The target was a DNA-binding MarR family transcriptional regulator from Longimicrobium.

Target sequence: MPDRPIPPATRLWVSLARTYRHVSRRQARALAEVGLSVPQFDVLATLVRSPECGPRMGELSDRLLVTEGNVTGLVSRLEDAGLARRGPDPADARAVRVQLTDEGRALALRAVPRVEAELDAVFEGVPEVEMRQLQRLMRRARRSEPR

Starting minibinder sequence: MRRLVERLHRAHERIMAKYDDEDSDDYSLTELARAARVSLRRAVERAGGYEDARRAVFEVFHFMLGGSDNKEARREAEEEAERILREAYERGLR

In silico complex, binder last:
Amino acid sequence: MPDRPIPPATRLWVSLARTYRHVSRRQARALAEVGLSVPQFDVLATLVRSPECGPRMGELSDRLLVTEGNVTGLVSRLEDAGLARRGPDPADARAVRVQLTDEGRALALRAVPRVEAELDAVFEGVPEVEMRQLQRLMRRARRSEPR
Amino acid sequence: MRRLVERLHRAHERIMAKYDDEDSDDYSLTELARAARVSLRRAVERAGGYEDARRAVFEVFHFMLGGSDNKEARREAEEEAERILREAYERGLR
């Protein structure tokens, strides 16, 4: 066991996971300054990038960047805070879509510079060319889907 | 005010469509421009003057392009928005 080299993919994954954890902790502290958790910001930012009528709950869940599970509970808490609301689907009055309030939109936009400052600090000194190369490699890894 | 917002929407959507890469798995710039309509309208409606409007509109562009690194699309959108806003405020936007 001690003499067997760790496979390159394993080393890469551990490095990515530790980087993600490091970034997530920095972002959580920055978002706390505006009263948001990372999952709450994930929902709000996703809604800013959605059409005004908003996505259905399942569509929202599929579009979230880092959040898994309990999306209904997240939306309910955002509603209680006045940051989001549910509304009827114009194509099907029985279906429900999730929409931003004006307050939720404003908060999401104010939070972005704080999140970006943490990313800038983490990647300080990394040339843009190398960041683009890393993005390409990560995209390539995601395209190797089962089936 | 309505006229200004419509001019901004049209310019933004035209410019984003010009740079849209249909084969990319990144965000569609055309879809992002359509999604930006509400945020742009709010930015202009709530602004207290030209500099405030310019800043707020540029923040919307920044937000919408955060998932895309097309610097040229952003630069062109910002330049055109600045021109449109300056003209509107010189004519006495109310």

All structures and binding effects described here came from computation, and none was measured.

The first candidate was R10E+V38D+K71E. Binder Arg10 had no lasting contact, Val38 in helix 2 rested against target Glu52 and Arg105, and Lys71 formed a salt bridge with target Glu128. The candidate came out behind the starting design in the prediction, with no reliable pose. Two replacements put acids near target glutamates, so repulsion was a plausible cause.

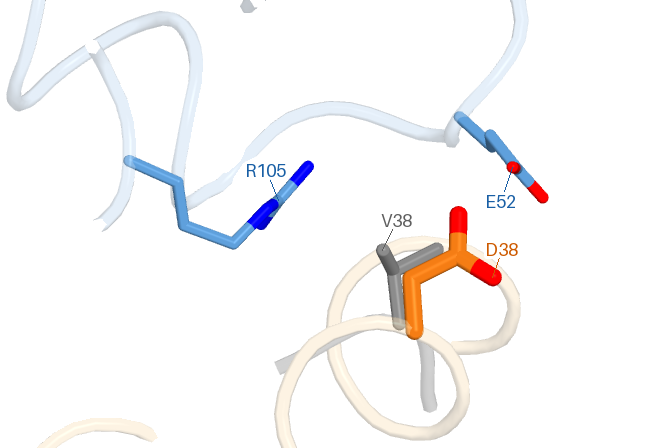
V38D is overlaid on the earlier pose near target Glu52 and Arg105, with the old side chain gray, the new one orange and target residues blue. In every panel, a dashed line is a polar contact in that particular model; some don't hold up in repeat predictions, and the text doesn't count them.

Next came D25E+R42K+F63V. Binder Asp25 touched target Arg139, Arg42 paired with target Asp102, and Phe63 in helix 3 nestled among target Ala45, Val48, Arg49, Ala108, Leu109 and Val112. The result was a predicted loss, and the placement was uncertain. Both charges were preserved, so suspicion fell on valine, probably too small for that largely hydrophobic pocket.

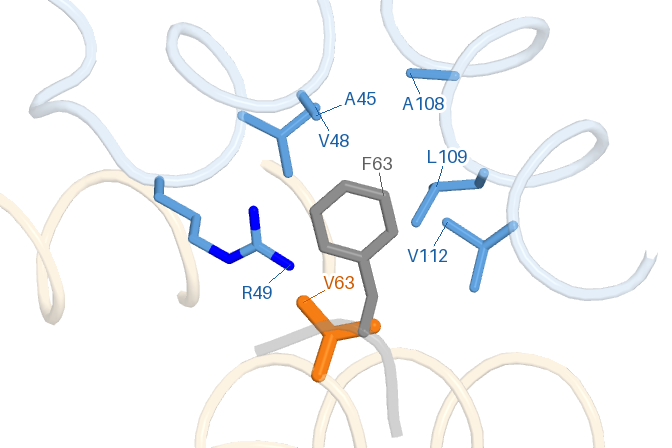
F63V is overlaid on the earlier pose among target Ala45, Val48, Arg49, Ala108, Leu109 and Val112.

In R2E+M64F+N70F, only Met64 in the binder's helix 3 had a steady partner, target Arg49. This candidate came out far ahead in the prediction and became the incumbent, the design to beat. Phe64 lay against target Val48, while Glu2 and Phe70 made no steady contact. Binder Asp23 and Arg42 gained salt bridges to target Arg139 and Glu52, respectively, though Phe63's backbone hydrogen bond to target Arg49 and some packing disappeared. The new ring may have extended the hydrophobic patch, but no replacement could be credited alone.

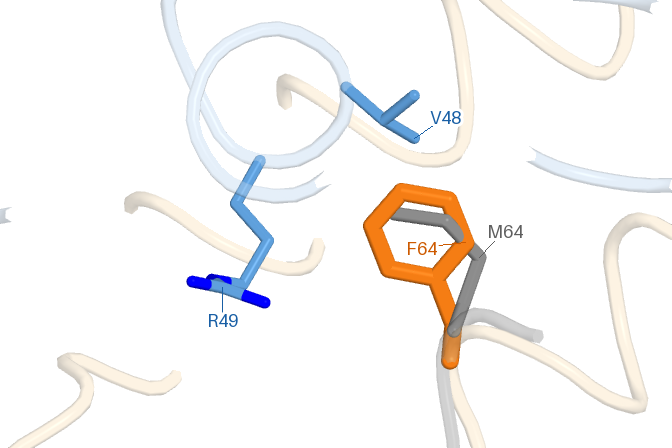
M64F is shown beside target Val48 and Arg49.

V38Y+F63V+R74I altered the binder's Val38 beside target Glu52, its Phe63 in the pocket, and its Arg74, which reached from helix 4 to pair with target Glu116. It was predicted to weaken binding greatly, and no credible complex emerged. An underfilled pocket and a missing salt bridge could both have contributed.

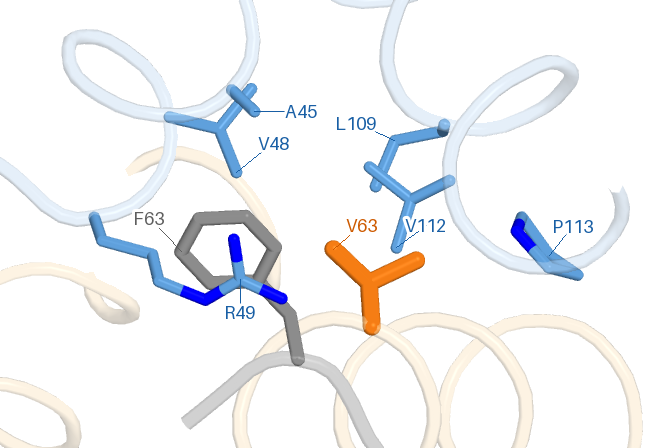
F63V is shown with target Ala45, Val48, Arg49, Leu109, Val112 and Pro113.

D23E+S39E+S68A changed binder Asp23, paired with target Arg139; Ser39, hydrogen-bonded to target Arg105; and Ser68, touching target Arg132. A large predicted loss followed, without a dependable pose. Glutamate might seem suited to arginine partners, but the longer side chains perhaps did not fit.

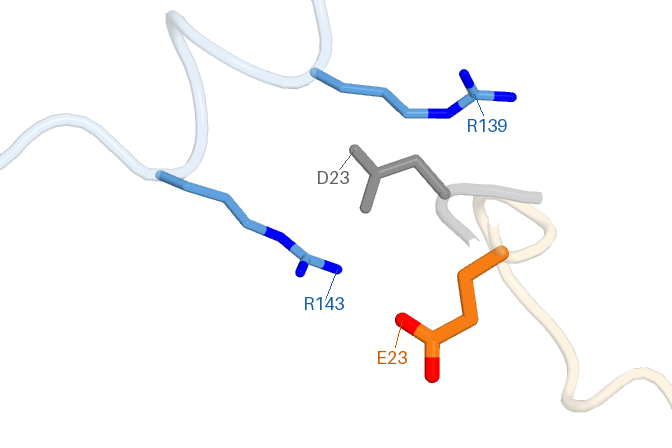
D23E is shown near target Arg139 and Arg143.

F63Y added just a hydroxyl to the binder ring sitting among target Ala45, Val48, Arg49, Leu109 and Val112. The candidate fell far behind in the prediction and could not be placed with confidence. Burying a hydroxyl without a hydrogen-bond partner is costly, and the pocket may also have lacked room for it.

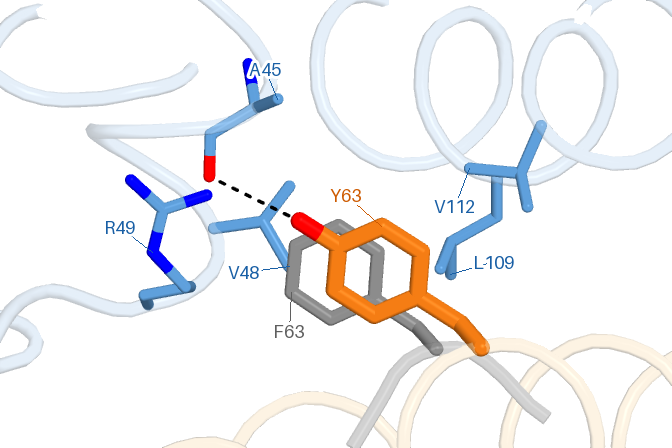
F63Y is shown among target Ala45, Val48, Arg49, Leu109 and Val112.

F58E+E59L+D69L involved binder Phe58, which had no steady contact, Glu59 in helix 3, which grazed target Leu109, and the loop residue Asp69, which grazed target Arg132. This set was predicted to strengthen binding and became the incumbent. Leu59 settled against target Leu109, Arg110 and Pro113, and Leu69 against target Met131, while Glu58 stayed out of contact. Trading two marginal acids for nonpolar packing probably helped, though their shares were not separable.

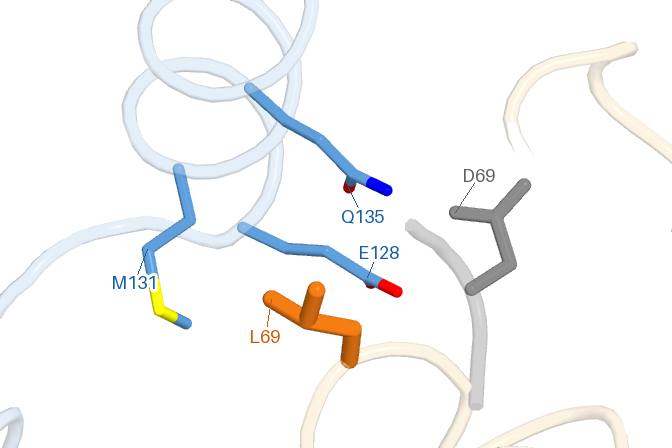
D69L is shown near target Glu128, Met131 and Gln135, with the old binder overlaid on the new pose.

A35F+R46K+L69D followed. In the binder, Ala35 lay against target Arg49, Arg46 paired with target Asp102, and Leu69 covered target Met131. The predicted loss was large, with no trustworthy pose. Restoring aspartate presumably gave up the methionine contact, and phenylalanine may have crowded position 35.

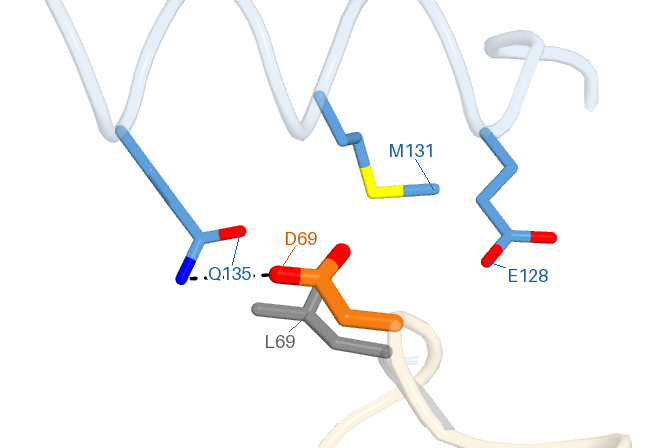
L69D is shown near target Glu128, Met131 and Gln135.

E31I replaced a glutamate in the binder's helix 2 that only brushed target Arg49 and Arg63. It came out behind in the prediction. Isoleucine still skimmed target Arg49, but offered no charge, suggesting that an acid was useful near these arginines even without close contact.

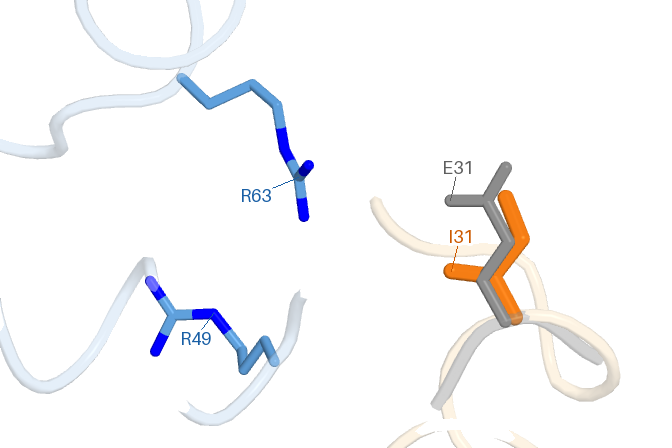
E31I is shown beside target Arg49 and Arg63.

With D25P+A35V+F64I, the affected binder residues were Asp25, now paired with target Arg142, Ala35 against target Arg49, and Phe64 against target Val48. Binding was predicted to weaken sharply, and the pose was unresolved. Proline removed a charge and restricted the loop, while valine and isoleucine, branched close to the backbone, may have suited the helices poorly.

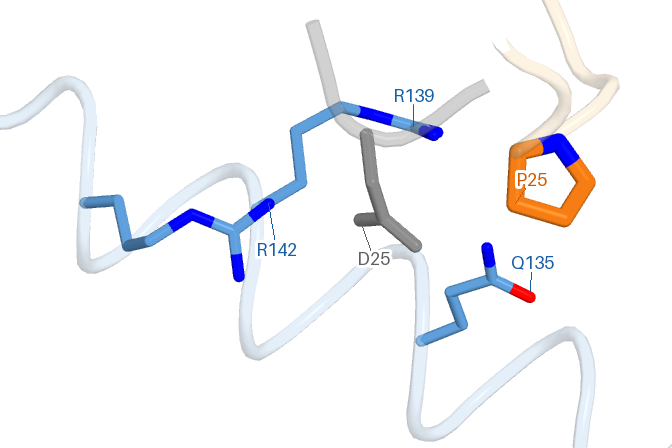
D25P is overlaid on the earlier pose near target Gln135, Arg139 and Arg142.

E31K returned to the binder glutamate at the fringe of target Arg49 and Arg63. This brought a large predicted loss. Lysine held no steady contact. Removing the charge had hurt and reversing it hurt more, consistent with a positive target surface favoring an acid here.

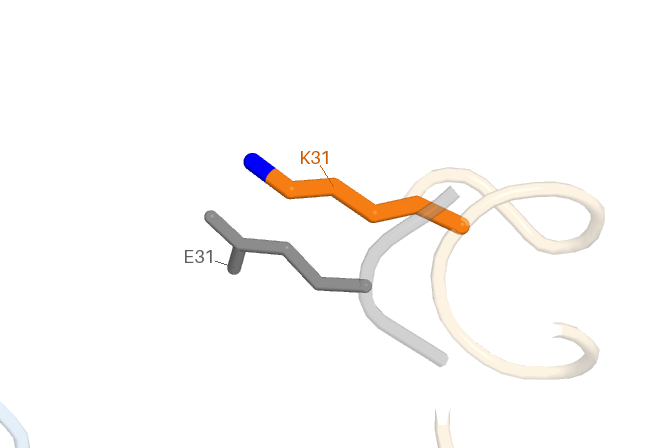
E31K is shown with the old binder overlaid on the new pose and no target residue close enough to draw.

D25R+F64T+K71R changed the binder's Asp25, bridged to target Arg142, Phe64 on target Val48, and Lys71, only lightly touching target Glu128. In the prediction it finished far behind. Arg25 made a backbone hydrogen bond to target Arg139, but Thr64 and Arg71 had no stable partners. Neighboring binder residues found new contacts, including Asp26 with target Arg142, which apparently could not offset the reversed charge and the missing ring.

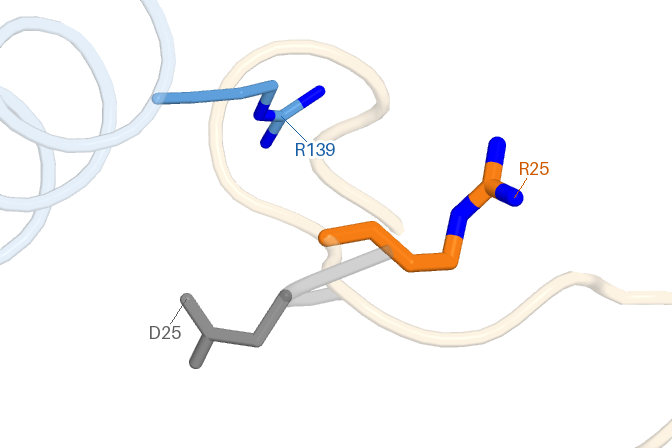
D25R is shown near target Arg139, with the old binder overlaid on the new pose.

L32F+S39A+R41Q lay wholly in the binder's helix 2, where Leu32 leaned on target Arg49, Ser39 hydrogen-bonded to target Arg105, and Arg41 paired with target Glu52. It was predicted to weaken binding substantially. None of the new residues kept a steady contact. Binder Glu31 gained a salt bridge to target Arg63, seemingly too little to compensate.

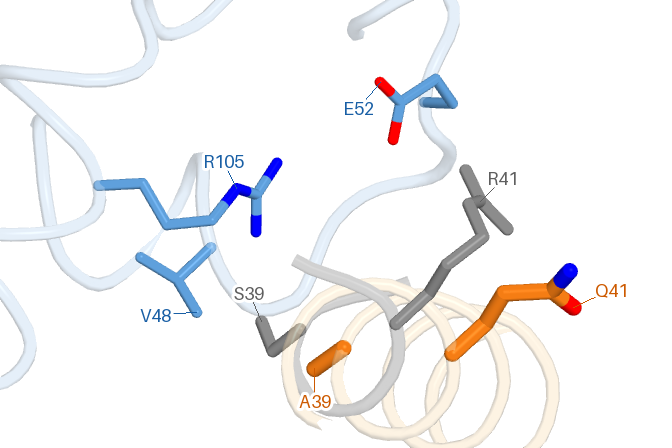
S39A and R41Q are shown with target Val48, Glu52 and Arg105.

In D21E+R42I+R74H, binder Asp21 had only glancing contact with target Gln135 and Arg139. Arg42 paired with target Asp102 and lay along target Arg105, while Arg74 paired with target Glu116. The outcome was a large predicted loss with no convincing pose. Neither isoleucine nor the shorter, mostly neutral histidine was likely to preserve those salt bridges.

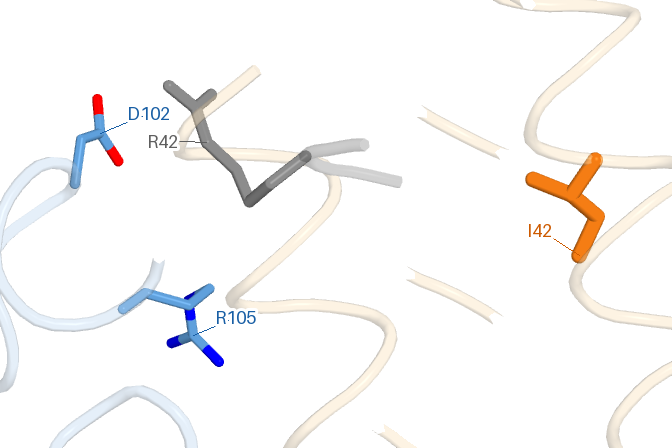
R42I is overlaid on the earlier pose near target Asp102 and Arg105.

A35Q lengthened the small binder side chain facing target Arg49. The candidate came out behind in the prediction. Glutamine touched target Arg49 and Ser50 and hydrogen-bonded to the latter's backbone, but binder Leu59 lost its hold on target Leu109 and Arg110. The added bulk may have shifted the binder, buying a local bond at the expense of packing elsewhere.

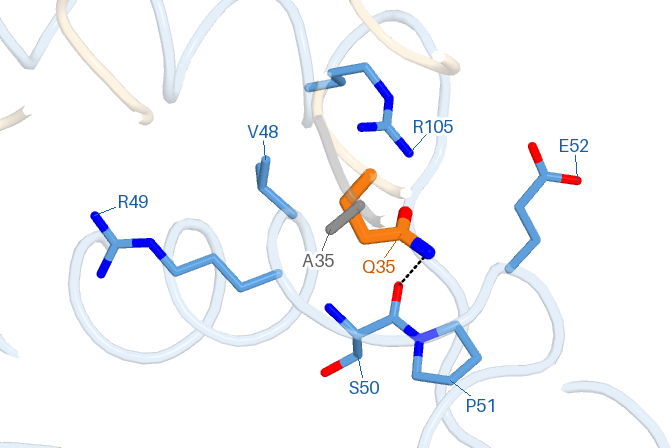
A35Q is shown with target Val48, Arg49, Ser50, Pro51, Glu52 and Arg105.

H12L changed a residue in the binder's helix 1 that had no steady target contact. It gave a predicted gain and became the incumbent. Leucine made no contact either, although binder Tyr27 now reached target Arg63. The contacts did not fully explain the gain; leucine may have stabilized the binder's own fold.

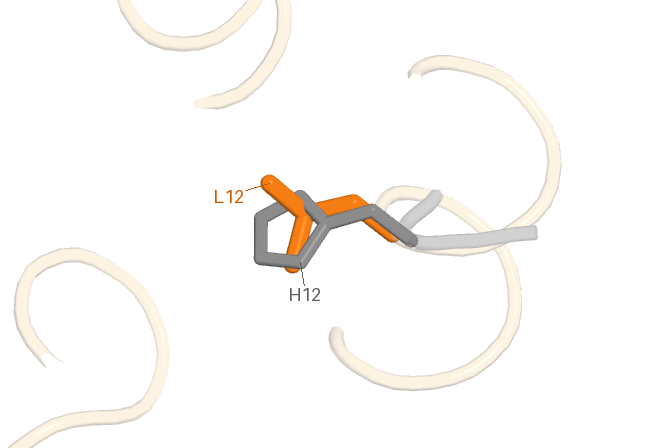
H12L is shown with no target residue near enough to draw.

E22Y+Y27E+L59F altered binder Glu22, which had a backbone hydrogen bond with target Arg139, Tyr27 against target Arg49 and Arg63, and Leu59 against target Leu109, Arg110 and Pro113. It trailed far behind in the prediction, with no secure placement. An acid perhaps could not substitute for a ring lying against arginines, and phenylalanine may have been too bulky at position 59.

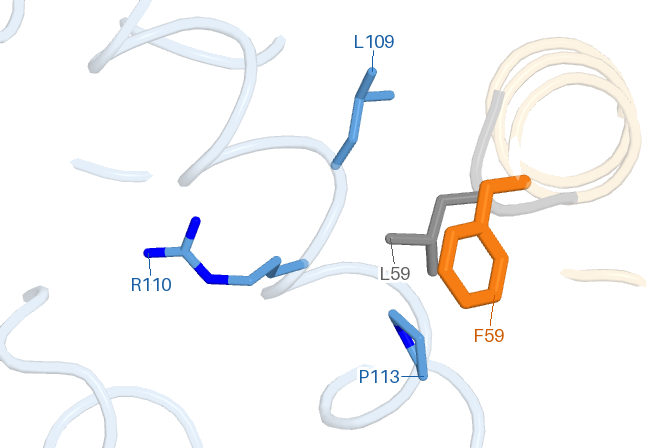
L59F is shown beside target Leu109, Arg110 and Pro113.

A35K put a positive charge in place of the binder alanine against target Arg49. It was predicted to weaken binding greatly. Lysine retained that contact but approached the like charge of target Arg63, and binder Tyr27 lost both arginines as the nearby loop changed partners. Repulsion on top of crowding could explain why lysine fared worse than glutamine.

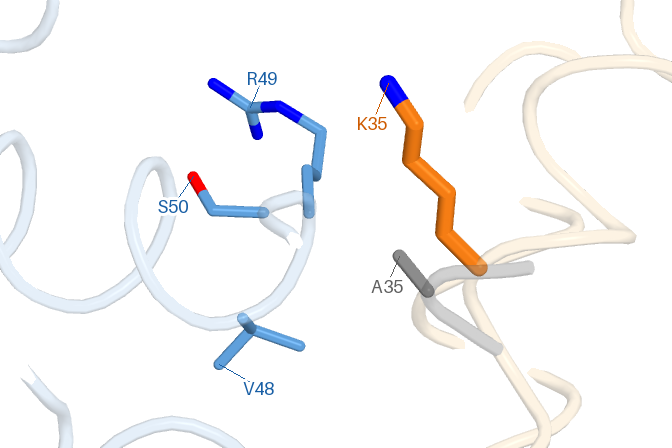
A35K is shown with target Val48, Arg49 and Ser50.

The best design overall carried R2E+H12L+F58E+E59L+M64F+D69L+N70F. It came out far ahead of the start in the prediction, with a confidently modelled interface.

Final sequence: MERLVERLHRALERIMAKYDDEDSDDYSLTELARAARVSLRRAVERAGGYEDARRAVELVFHFFLGGSLFKEARREAEEEAERILREAYERGLR

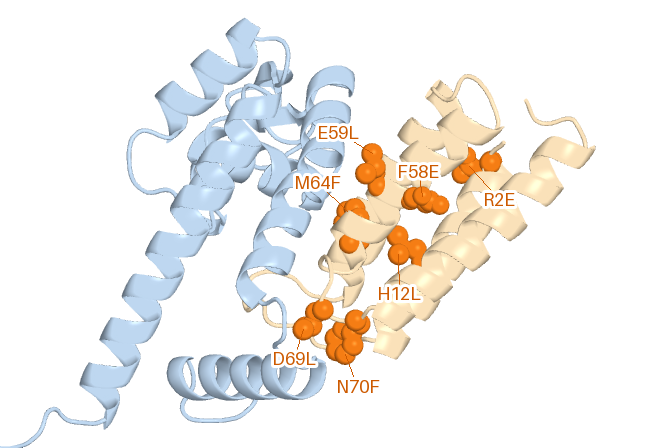
The final complex is shown with the target pale blue, the binder pale orange and the changed side chains as orange spheres.

For this target, the predictions favored a hydrophobic center: binder Phe63 in the pocket around target Ala45, Val48, Leu109 and Val112, flanked by Phe64 on target Val48 and Leu59 on target Leu109 and Pro113. Binder Leu69 and Phe70 added packing around target Met131 and Arg132, while Tyr27, Leu32 and a small Ala35 covered target Arg49.

Around that center, they favored complementary polar groups: binder acids at 23, 25 and 31 facing target Arg139, Arg142, Arg143 and Arg63; binder arginines at 42, 46 and 74 facing target Glu52, Asp102 and Glu116; and binder Ser39 bonding to target Arg105. Many of these preferences rested on combined replacements. The single replacements gave the clearest guidance, favoring leucine at binder position 12 and disfavoring a hydroxyl on the ring at 63, loss of the acid at 31, and long or positive side chains at 35.